Our target was a cyclic nucleotide-binding domain-containing protein from Chloroflexota, with this sequence: MAYYPDLIQVFKTIPLFLDLKEFQLAKLAEIAEISEFESHSPILKEGAKPDCIYIVLEGEIKVEVFVPVCGNSETSRLGPLDILGWSALTPVVRQRTGTATAVTNCSLLKLDSRKLITLCEQDHDIGFIIYKRISNVTARSFLTTRLQLMNLLMAYCHDRSPAPDQE

We started from an 88-residue minibinder: NKQIKKFALEFFKQLLALFKEQFKDVDKFIKKLERKLKKAGGSKLSKMLIFREFFDDLLDYYFEYTDKMLVVVENFYKKVEAEKKANS

Structure prediction before any mutation:
Amino acid sequence: MAYYPDLIQVFKTIPLFLDLKEFQLAKLAEIAEISEFESHSPILKEGAKPDCIYIVLEGEIKVEVFVPVCGNSETSRLGPLDILGWSALTPVVRQRTGTATAVTNCSLLKLDSRKLITLCEQDHDIGFIIYKRISNVTARSFLTTRLQLMNLLMAYCHDRSPAPDQE
Amino acid sequence: NKQIKKFALEFFKQLLALFKEQFKDVDKFIKKLERKLKKAGGSKLSKMLIFREFFDDLLDYYFEYTDKMLVVVENFYKKVEAEKKANS
């Protein structure tokens, strides 16, 4: 059981929300709850409906995607202050895109996606911060895709061709 | 093996084409975002909506691009596997 008796104080420790006033942190606290996961337990399953996001407070999480030829492939590791499941904040994504599993015991701050979207629409300081953050995360994911392709290329080619990112 | 090497070169060409397409498309999304933010007033609402649109558009593109990449990878693995069976 996590020791988080005051969620407003928890939100104050998260740099993303540094510029928010206490009444805004209270609004976030009203829609948040602590979720705890034991080591090796699932947090998100690929294919499930996205209904919430998490902010990691303690622990380590691995994220995997199923690749038909390769099986489950680890795409990232998450730790304190990372955001898990941010695709729940868009109608474009109807299913979880990966499987997240606790590597250690984890404590996560859970935010219902519908309530968070409503809050973002009611408080535009919160909305700006959230959508700016997830936009940045999304744009950076394309760099990870490039590295994954280079790894596959190195596995199957004897050719010493230059890396594609030089174009 | 010459045939596997040929498949790898074709695979490499296909990956390079996807990288060039991705770079060009993502650059367009970023320039569109920058242009809209420059024209937006100081309103947090306007900026929030601009970032939300960018997030939605970029994520939609990400899945389209990922599907294309998986086809290219899967076709390469199938060709290599078939060649190995033919030579076993």
């Amino acid at each position: 059981m996590a020791y988080y008796p005051d969620l407003i104080q928890v939100f104050k420790t998260i740099p993303l929300f540094l510029d928010l006033k206490e009444f805004q942190l209270a609004k976030l606290a009203e829609i948040a709850e602590i979720s705890e996961f034991e080591s090796h337990s699932p947090i998100l399953k690929e294919g499930a409906k996205p209904d919430c996001i998490y902010i990691v407070l303690e622990g380590e999480i691995k994220v995997e995607v199923f690749v038909p030829v390769c099986g489950n492939s680890e795409t990232s590791r998450l730790g304190p202050l990372d955001i898990l499941g941010w695709s729940a904040l868009t109608p474009v994504v109807r299913q979880r895109t990966g499987t997240a599993t606790a590597v250690t015991n984890c404590s996560l701050l859970k935010l219902d996606s519908r309530k968070l979207i409503t809050l973002c629409e009611q408080d535009h300081d919160i909305g700006f911060i959230i959508y700016k953050r997830i936009s940045n995360v999304t744009a950076r994911s394309f760099l990870t895709t490039r590295l994954q392709l280079m790894n596959l290329l190195m596995a199957y080619c004897h050719d010493r061709s230059p890396a594609p990112d030089q174009e | 093996n010459k045939q596997i090497k040929k498949f790898a070169l074709e695979f490499f060409k296909q990956l390079l084409a996807l990288f060039k397409e991705q770079f060009k498309d993502v650059d367009k999304f970023i320039k569109k975002l920058e242009r809209k933010l420059k024209k937006a007033g100081g309103s947090k609402l306007s900026k929030m909506l601009i970032f939300r649109e960018f997030f939605d558009d970029l994520l939609d593109y990400y899945f389209e691009y990922t599907d294309k990449m998986l086809v290219v990878v899967e076709n390469f693995y199938k060709k290599v596997e078939a060649e190995k069976k033919a030579n076993s």

The structures were all computed, and every effect on binding was judged from a model's assessment of the interface, with nothing measured.

The site ran along a helical stretch of the target, past His124, Phe128, Tyr131, Phe142 and Leu153, and took in loops around Thr90 and Val69. The binder's second helix supplied most of the interface, while its first helix lay against the region from the target's Phe142 to Leu153. Each step made a substitution in the current lead, meaning the best design up to that point.

## Step 1: R52K

With R52K, in the second helix, the binder was predicted to bind more weakly than the starting design. Its Arg52 had rested against the target's Tyr131 and formed a salt bridge with Glu121. Lysine kept the aromatic contact but lost the bridge. Both side chains are positive, so the difference probably lay in arginine's longer reach and its ability to pair with a carboxylate. The starting design remained the current lead.

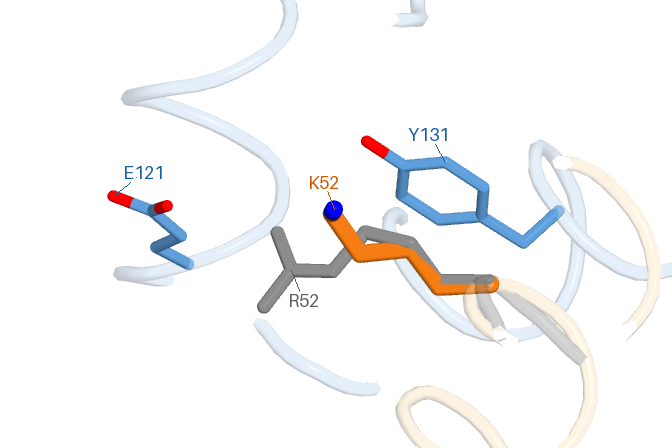
R52K is shown with the old side chain in gray, the new one in orange, and the target's Glu121 and Tyr131 in blue. Each close-up shows one of several predicted models, with close polar atoms joined by dashes; the text follows the consensus of the predictions, so the two can differ.

## Step 2: F12H

In the first helix, F12H left predicted binding about the same. The binder's Phe12 had leaned on the target's Leu153, whereas the smaller, more polar histidine only grazed Met154. The pose shifted, and the binder's Phe19 came away from the target's Leu149, apparently at little net cost. The substitution was not kept.

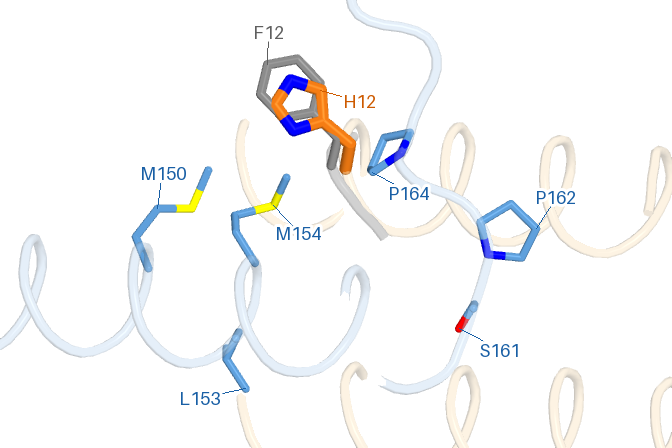
F12H appears with target residues including Met150, Leu153 and Met154.

## Step 3: M48L

M48L, in the second helix, was predicted to impair binding severely. The binder's Met48 had nestled among the target's His124, Gly127, Phe128 and Tyr131, where glycine's lack of a side chain presumably left a hollow. With leucine, the binder could not be placed reliably, so we had no new contacts to read. Leucine is hydrophobic too, but it is shorter and branched, and it may not have fitted where a flexible methionine could. Methionine stayed.

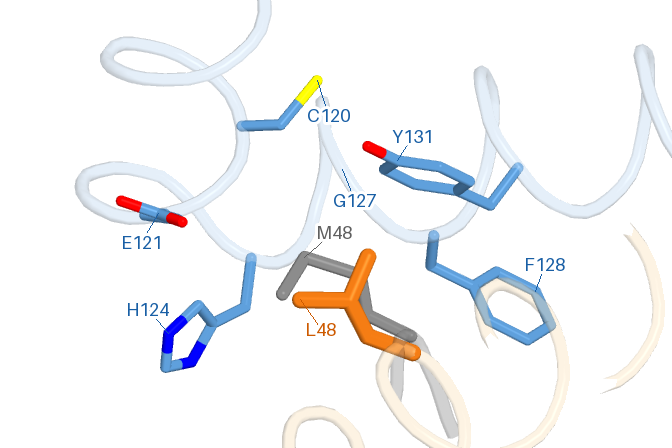
M48L is shown among target residues including His124, Gly127, Phe128 and Tyr131.

## Step 4: F51Y

A turn further along, F51Y gave a design that was expected to be a stronger binder. Like the phenylalanine before it, the binder's Tyr51 lay against the target's Phe128, Tyr131 and Lys132, with a backbone hydrogen bond to Ser135. The pose shifted, separating the binder's Asp56 from the target's Val92 and the binder's Tyr77 from the target's Cys70.

Tyrosine preserved the ring and added a hydroxyl, but that group had no evident partner, so the contacts did not explain the gain. This variant became the current lead.

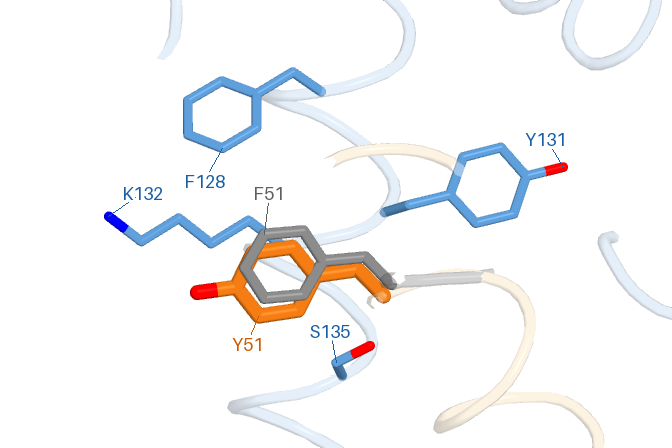
F51Y is shown beside the target's Phe128, Tyr131, Lys132 and Ser135.

## Step 5: F12I

Back in the first helix, F12I made no appreciable difference to predicted binding. The binder's Phe12 had touched the target's Leu153, but isoleucine found no lasting partner, while the binder's Phe19 picked up the target's Met150. Together with the histidine result, this suggested that little depended on the phenyl ring here. The current lead kept Phe12.

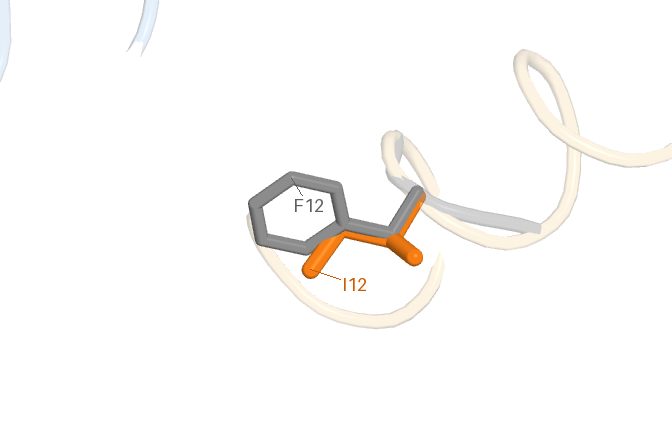
F12I is shown with the old binder laid onto the new pose, and no target residue near enough to draw.

## Step 6: F63T

The F63T variant, altered in the second helix, was expected to bind about as well as the current lead. The binder's Phe63 had covered Val92 and Val93 in a target loop, and threonine merely brushed Val93. Since a large hydrophobic group could go with so little effect, that contact probably contributed little. We went on with Phe63.

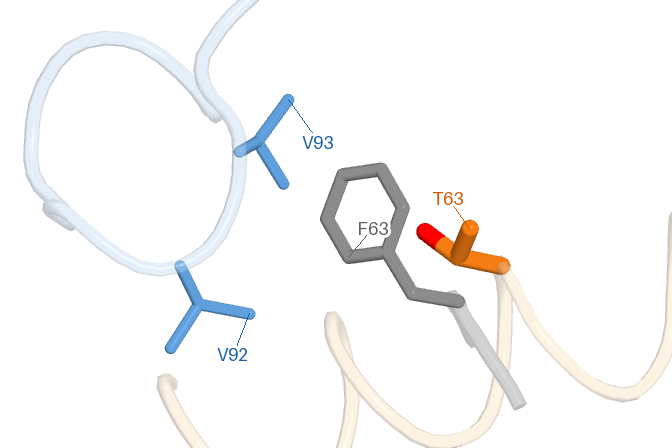
F63T is shown next to the target's Val92 and Val93.

## Step 7: Y51E

Y51E, in the second helix, was expected to make a far weaker binder. The binder's Tyr51 had sat against the target's Phe128, Tyr131 and Lys132, and with glutamate no dependable arrangement of the complex emerged. You might imagine an acid pairing with that lysine, but losing the ring and putting a charge beside aromatic side chains probably cost much more. Tyrosine was retained.

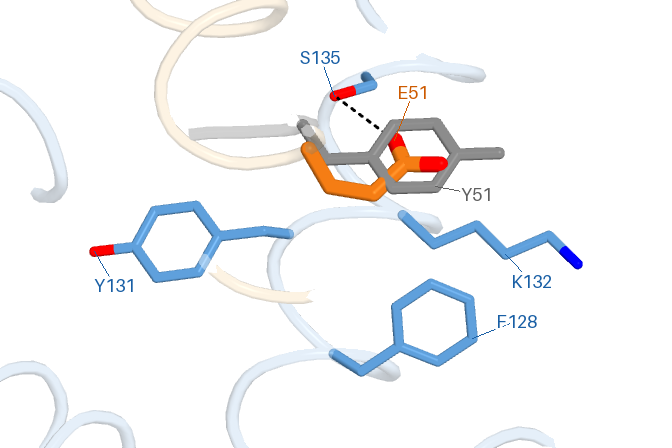
Y51E appears with the target's Phe128, Tyr131, Lys132 and Ser135.

## Step 8: L59A

L59A, near the middle of the second helix, was predicted to improve binding. The binder's Leu59 had pressed against the target's Trp86, Thr90 and Thr138, which alanine scarcely reached. The pose shifted, bringing the binder's Tyr62, Asp56 and Phe19 against the target's Trp86, Pro91 and Met150, respectively. In exchange, the binder's Asp56 lost its hydrogen bond to the target's Thr90, and the binder's Phe63 left the target's Val93.

One reading is that leucine had propped the surfaces apart, and a smaller side chain let its neighbours settle in. Ala59 joined Tyr51 in the current lead.

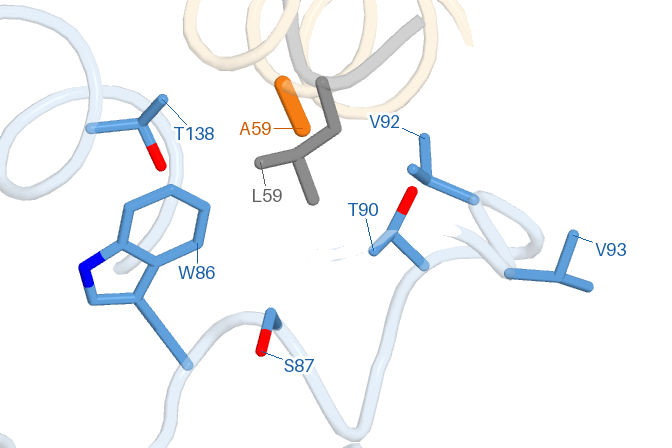
L59A is shown with target residues including Trp86, Thr90 and Thr138.

## Step 9: Y51D

With Y51D, the design was predicted to bind much more weakly. The binder's Tyr51 had still been lying against the target's Phe128, Tyr131 and Lys132, and aspartate left the binder's placement uncertain. The short acid thus fared as the longer one had, supporting the idea that this patch preferred an aromatic ring to a negative charge. The current lead was unchanged.

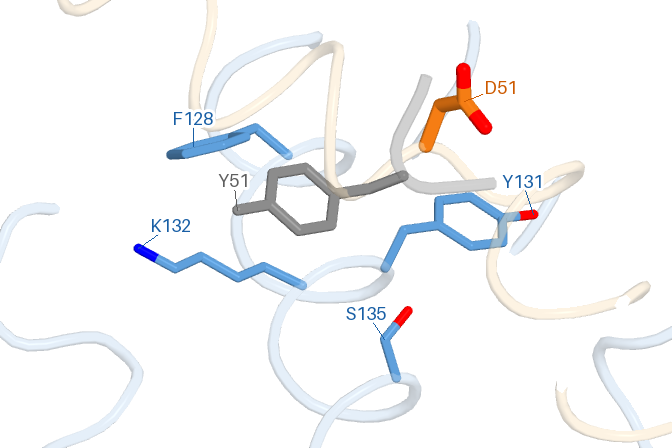
The Y51D variant is laid onto the earlier design's pose, beside the target's Phe128, Tyr131, Lys132 and Ser135.

## Step 10: Y61N

Y61N, also in the second helix, produced a design predicted to bind more tightly. Both tyrosine and asparagine touched the target's Phe142, so the differences lay nearby. The binder's Asp56 regained its hydrogen bond to the target's Thr90, the binder's Leu58 traded the target's Ala139 for Ser135, and the binder's Tyr65 came off Phe142. Removing bulk may have let the helix seat more comfortably. Asn61 was carried forward.

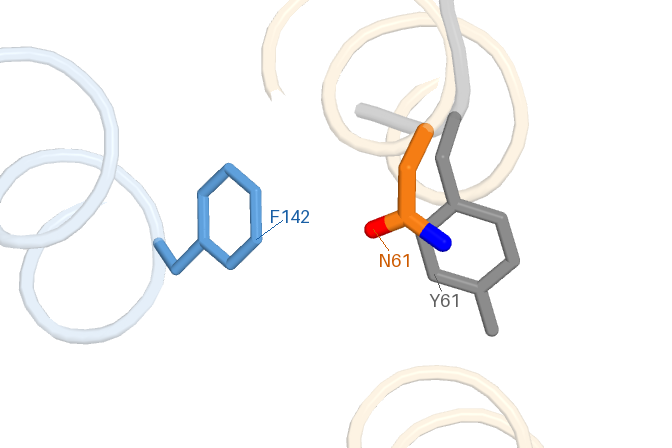
Y61N is shown against the target's Phe142.

## Step 11: F23D

In the first helix, F23D was predicted to improve binding. The binder's Phe23 had made no consistent contact with the target, whereas aspartate formed a salt bridge with the target's Arg146. The binder's Phe19 added a backbone hydrogen bond to that same arginine, and the binder's Phe55 and Ala59 settled against the target's Ser135 and Trp86, respectively.

The likeliest explanation was that an exposed positive charge on the target now had a complementary partner. Asp23 became part of the current lead.

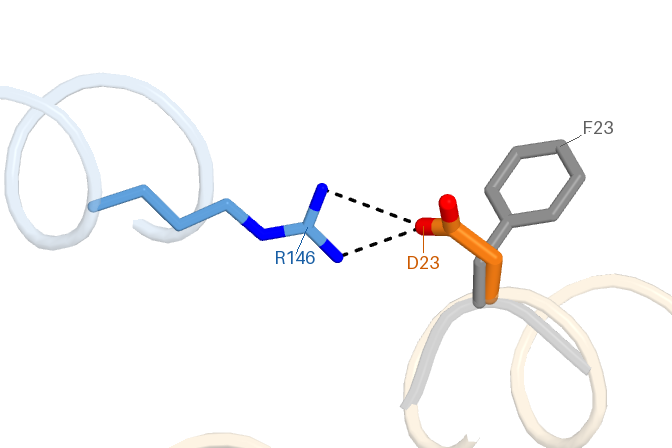
F23D is shown with the target's Arg146.

## Step 12: M48R

M48R, in the second helix, was expected to give a weaker binder. The binder's Met48 had contacted the target's Cys120, His124, Gly127, Phe128 and Tyr131, and arginine held only Gly127 and Tyr131. Nearby, the binder's Lys44 lost the target's His124 and Phe128. The binder's Arg52 gained a hydrogen bond to the target's Tyr131 but gave up its bridge to Glu121.

Arginine's flexible stem may have entered where branched leucine could not, but its charged tip probably suited the hollow poorly. Met48 stayed in place.

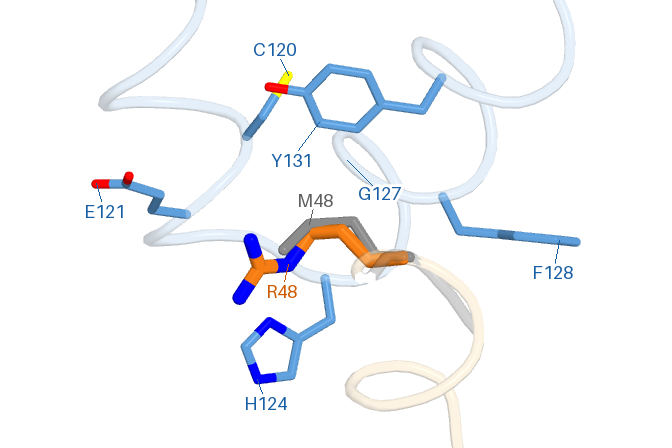
M48R appears among the target's Cys120, Glu121, His124, Gly127, Phe128 and Tyr131.

## Step 13: L58T

Midway along the second helix, L58T was predicted to impair binding. The binder's Leu58 had fitted against the target's Ser135, Thr138 and Phe142, while threonine only skimmed Thr138 and Phe142. The binder's Phe55 also lost the target's Ser135 and Thr138, and the binder's Asn61 lost Phe142. Threonine is shorter, more polar and less at home in a helix, any of which could have loosened this region. Leucine was kept.

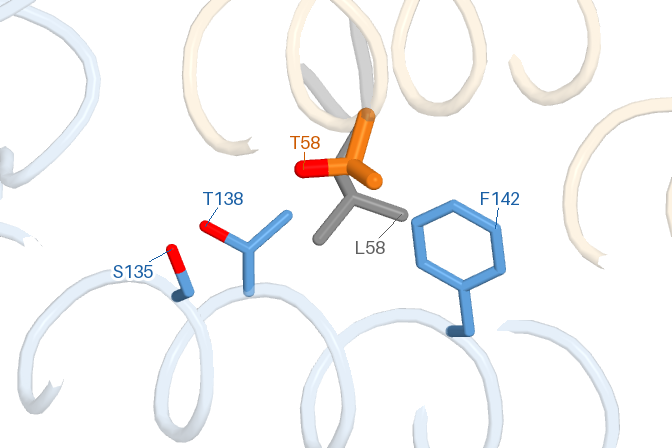
L58T is shown facing the target's Ser135, Thr138 and Phe142.

## Step 14: F54L

Predicted binding was essentially unchanged by F54L, in the second helix. Leucine touched the target's Ser135 as phenylalanine had. The binder's Tyr51 and Phe55 gained backbone hydrogen bonds to that serine, while the binder's Leu58 left the target's Phe142 and the binder's Asp60 lost a salt bridge with the target's Arg94. A ring seemed unnecessary here, but with no gain the current lead retained Phe54.

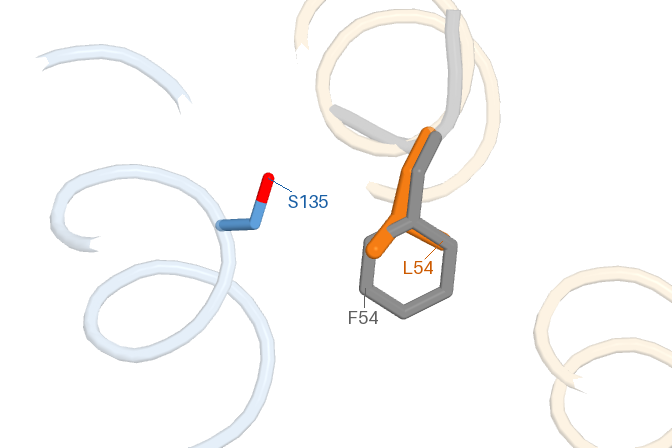
F54L is shown beside the target's Ser135.

## Step 15: Y77F

Toward the far end of the second helix, Y77F was predicted neither to improve nor to impair binding. The binder's Tyr77 had touched the target's Val69, Cys70 and Tyr156 and hydrogen-bonded to the backbone of Leu152. Phenylalanine lost the bond, but kept the other contacts and added packing with the target's Val67 and Leu152. Those effects may have roughly cancelled, and Tyr77 remained.

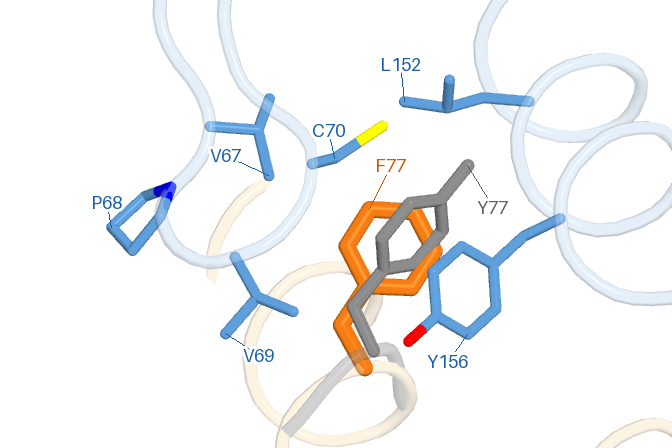
Y77F appears with target residues including Val67, Val69, Cys70, Leu152 and Tyr156.

## Step 16: F63E

With F63E, in the second helix, the design was expected to bind about as tightly as the current lead. By now the binder's Phe63 lay against the target's Trp86, Ser87 and the loop from Arg94 to Thr97, whereas glutamate touched only Val93. Elsewhere, the binder's Asp60 lost its bridge to the target's Arg94, and new contacts included the binder's Leu15 with the target's Leu149. As with threonine, the ring appeared dispensable, despite its many neighbours. The substitution was not adopted.

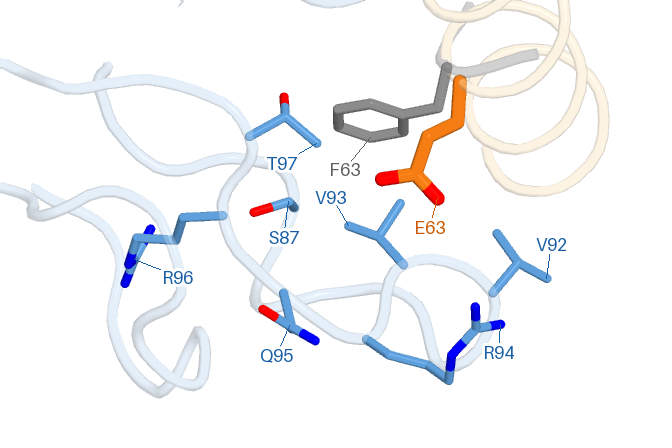
F63E is shown with the target's Ser87 and the loop from Val92 to Thr97.

## The resulting design

The best design overall came from step 11 and carried F23D, F51Y, L59A and Y61N. It was predicted to bind far more tightly than the start, and its interface was modelled with confidence.

This was its sequence: NKQIKKFALEFFKQLLALFKEQDKDVDKFIKKLERKLKKAGGSKLSKMLIYREFFDDLADNYFEYTDKMLVVVENFYKKVEAEKKANS

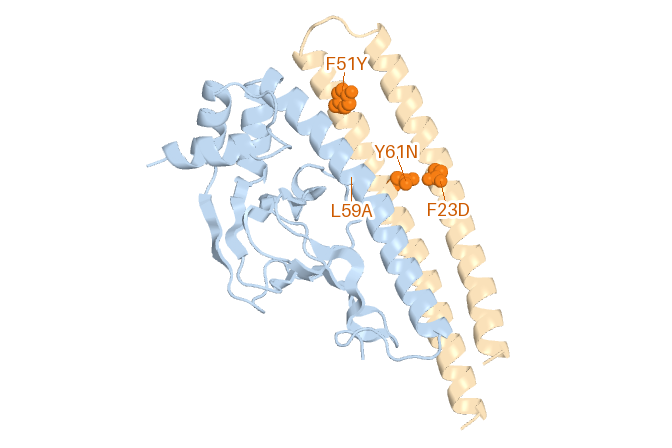
The whole complex is shown with the target in pale blue, the binder in pale orange, and the side chains changed by F23D, F51Y, L59A and Y61N as orange spheres.

So what did this target want? The predictions favored a binder anchored through its second helix, with a flexible, nonpolar Met48 over the target's Gly127 and an aromatic residue at position 51, preferably tyrosine, against the target's Phe128 and Tyr131. They also favored the binder's Arg52 for reaching the target's Glu121, and its hydrophobic Leu58 beside the target's Thr138 and Phe142. The binder's Phe55 and Tyr62 were well embedded but were never varied.

Around that core, the predictions preferred the smaller alanine and asparagine at binder positions 59 and 61, and an acid at 23 facing the target's Arg146. Binder positions 12, 54, 63 and 77 tolerated the substitutions tried. The choices to avoid, on these predictions, were above all leucine at 48 and either acid at 51, followed by arginine at 48, lysine at 52 and threonine at 58.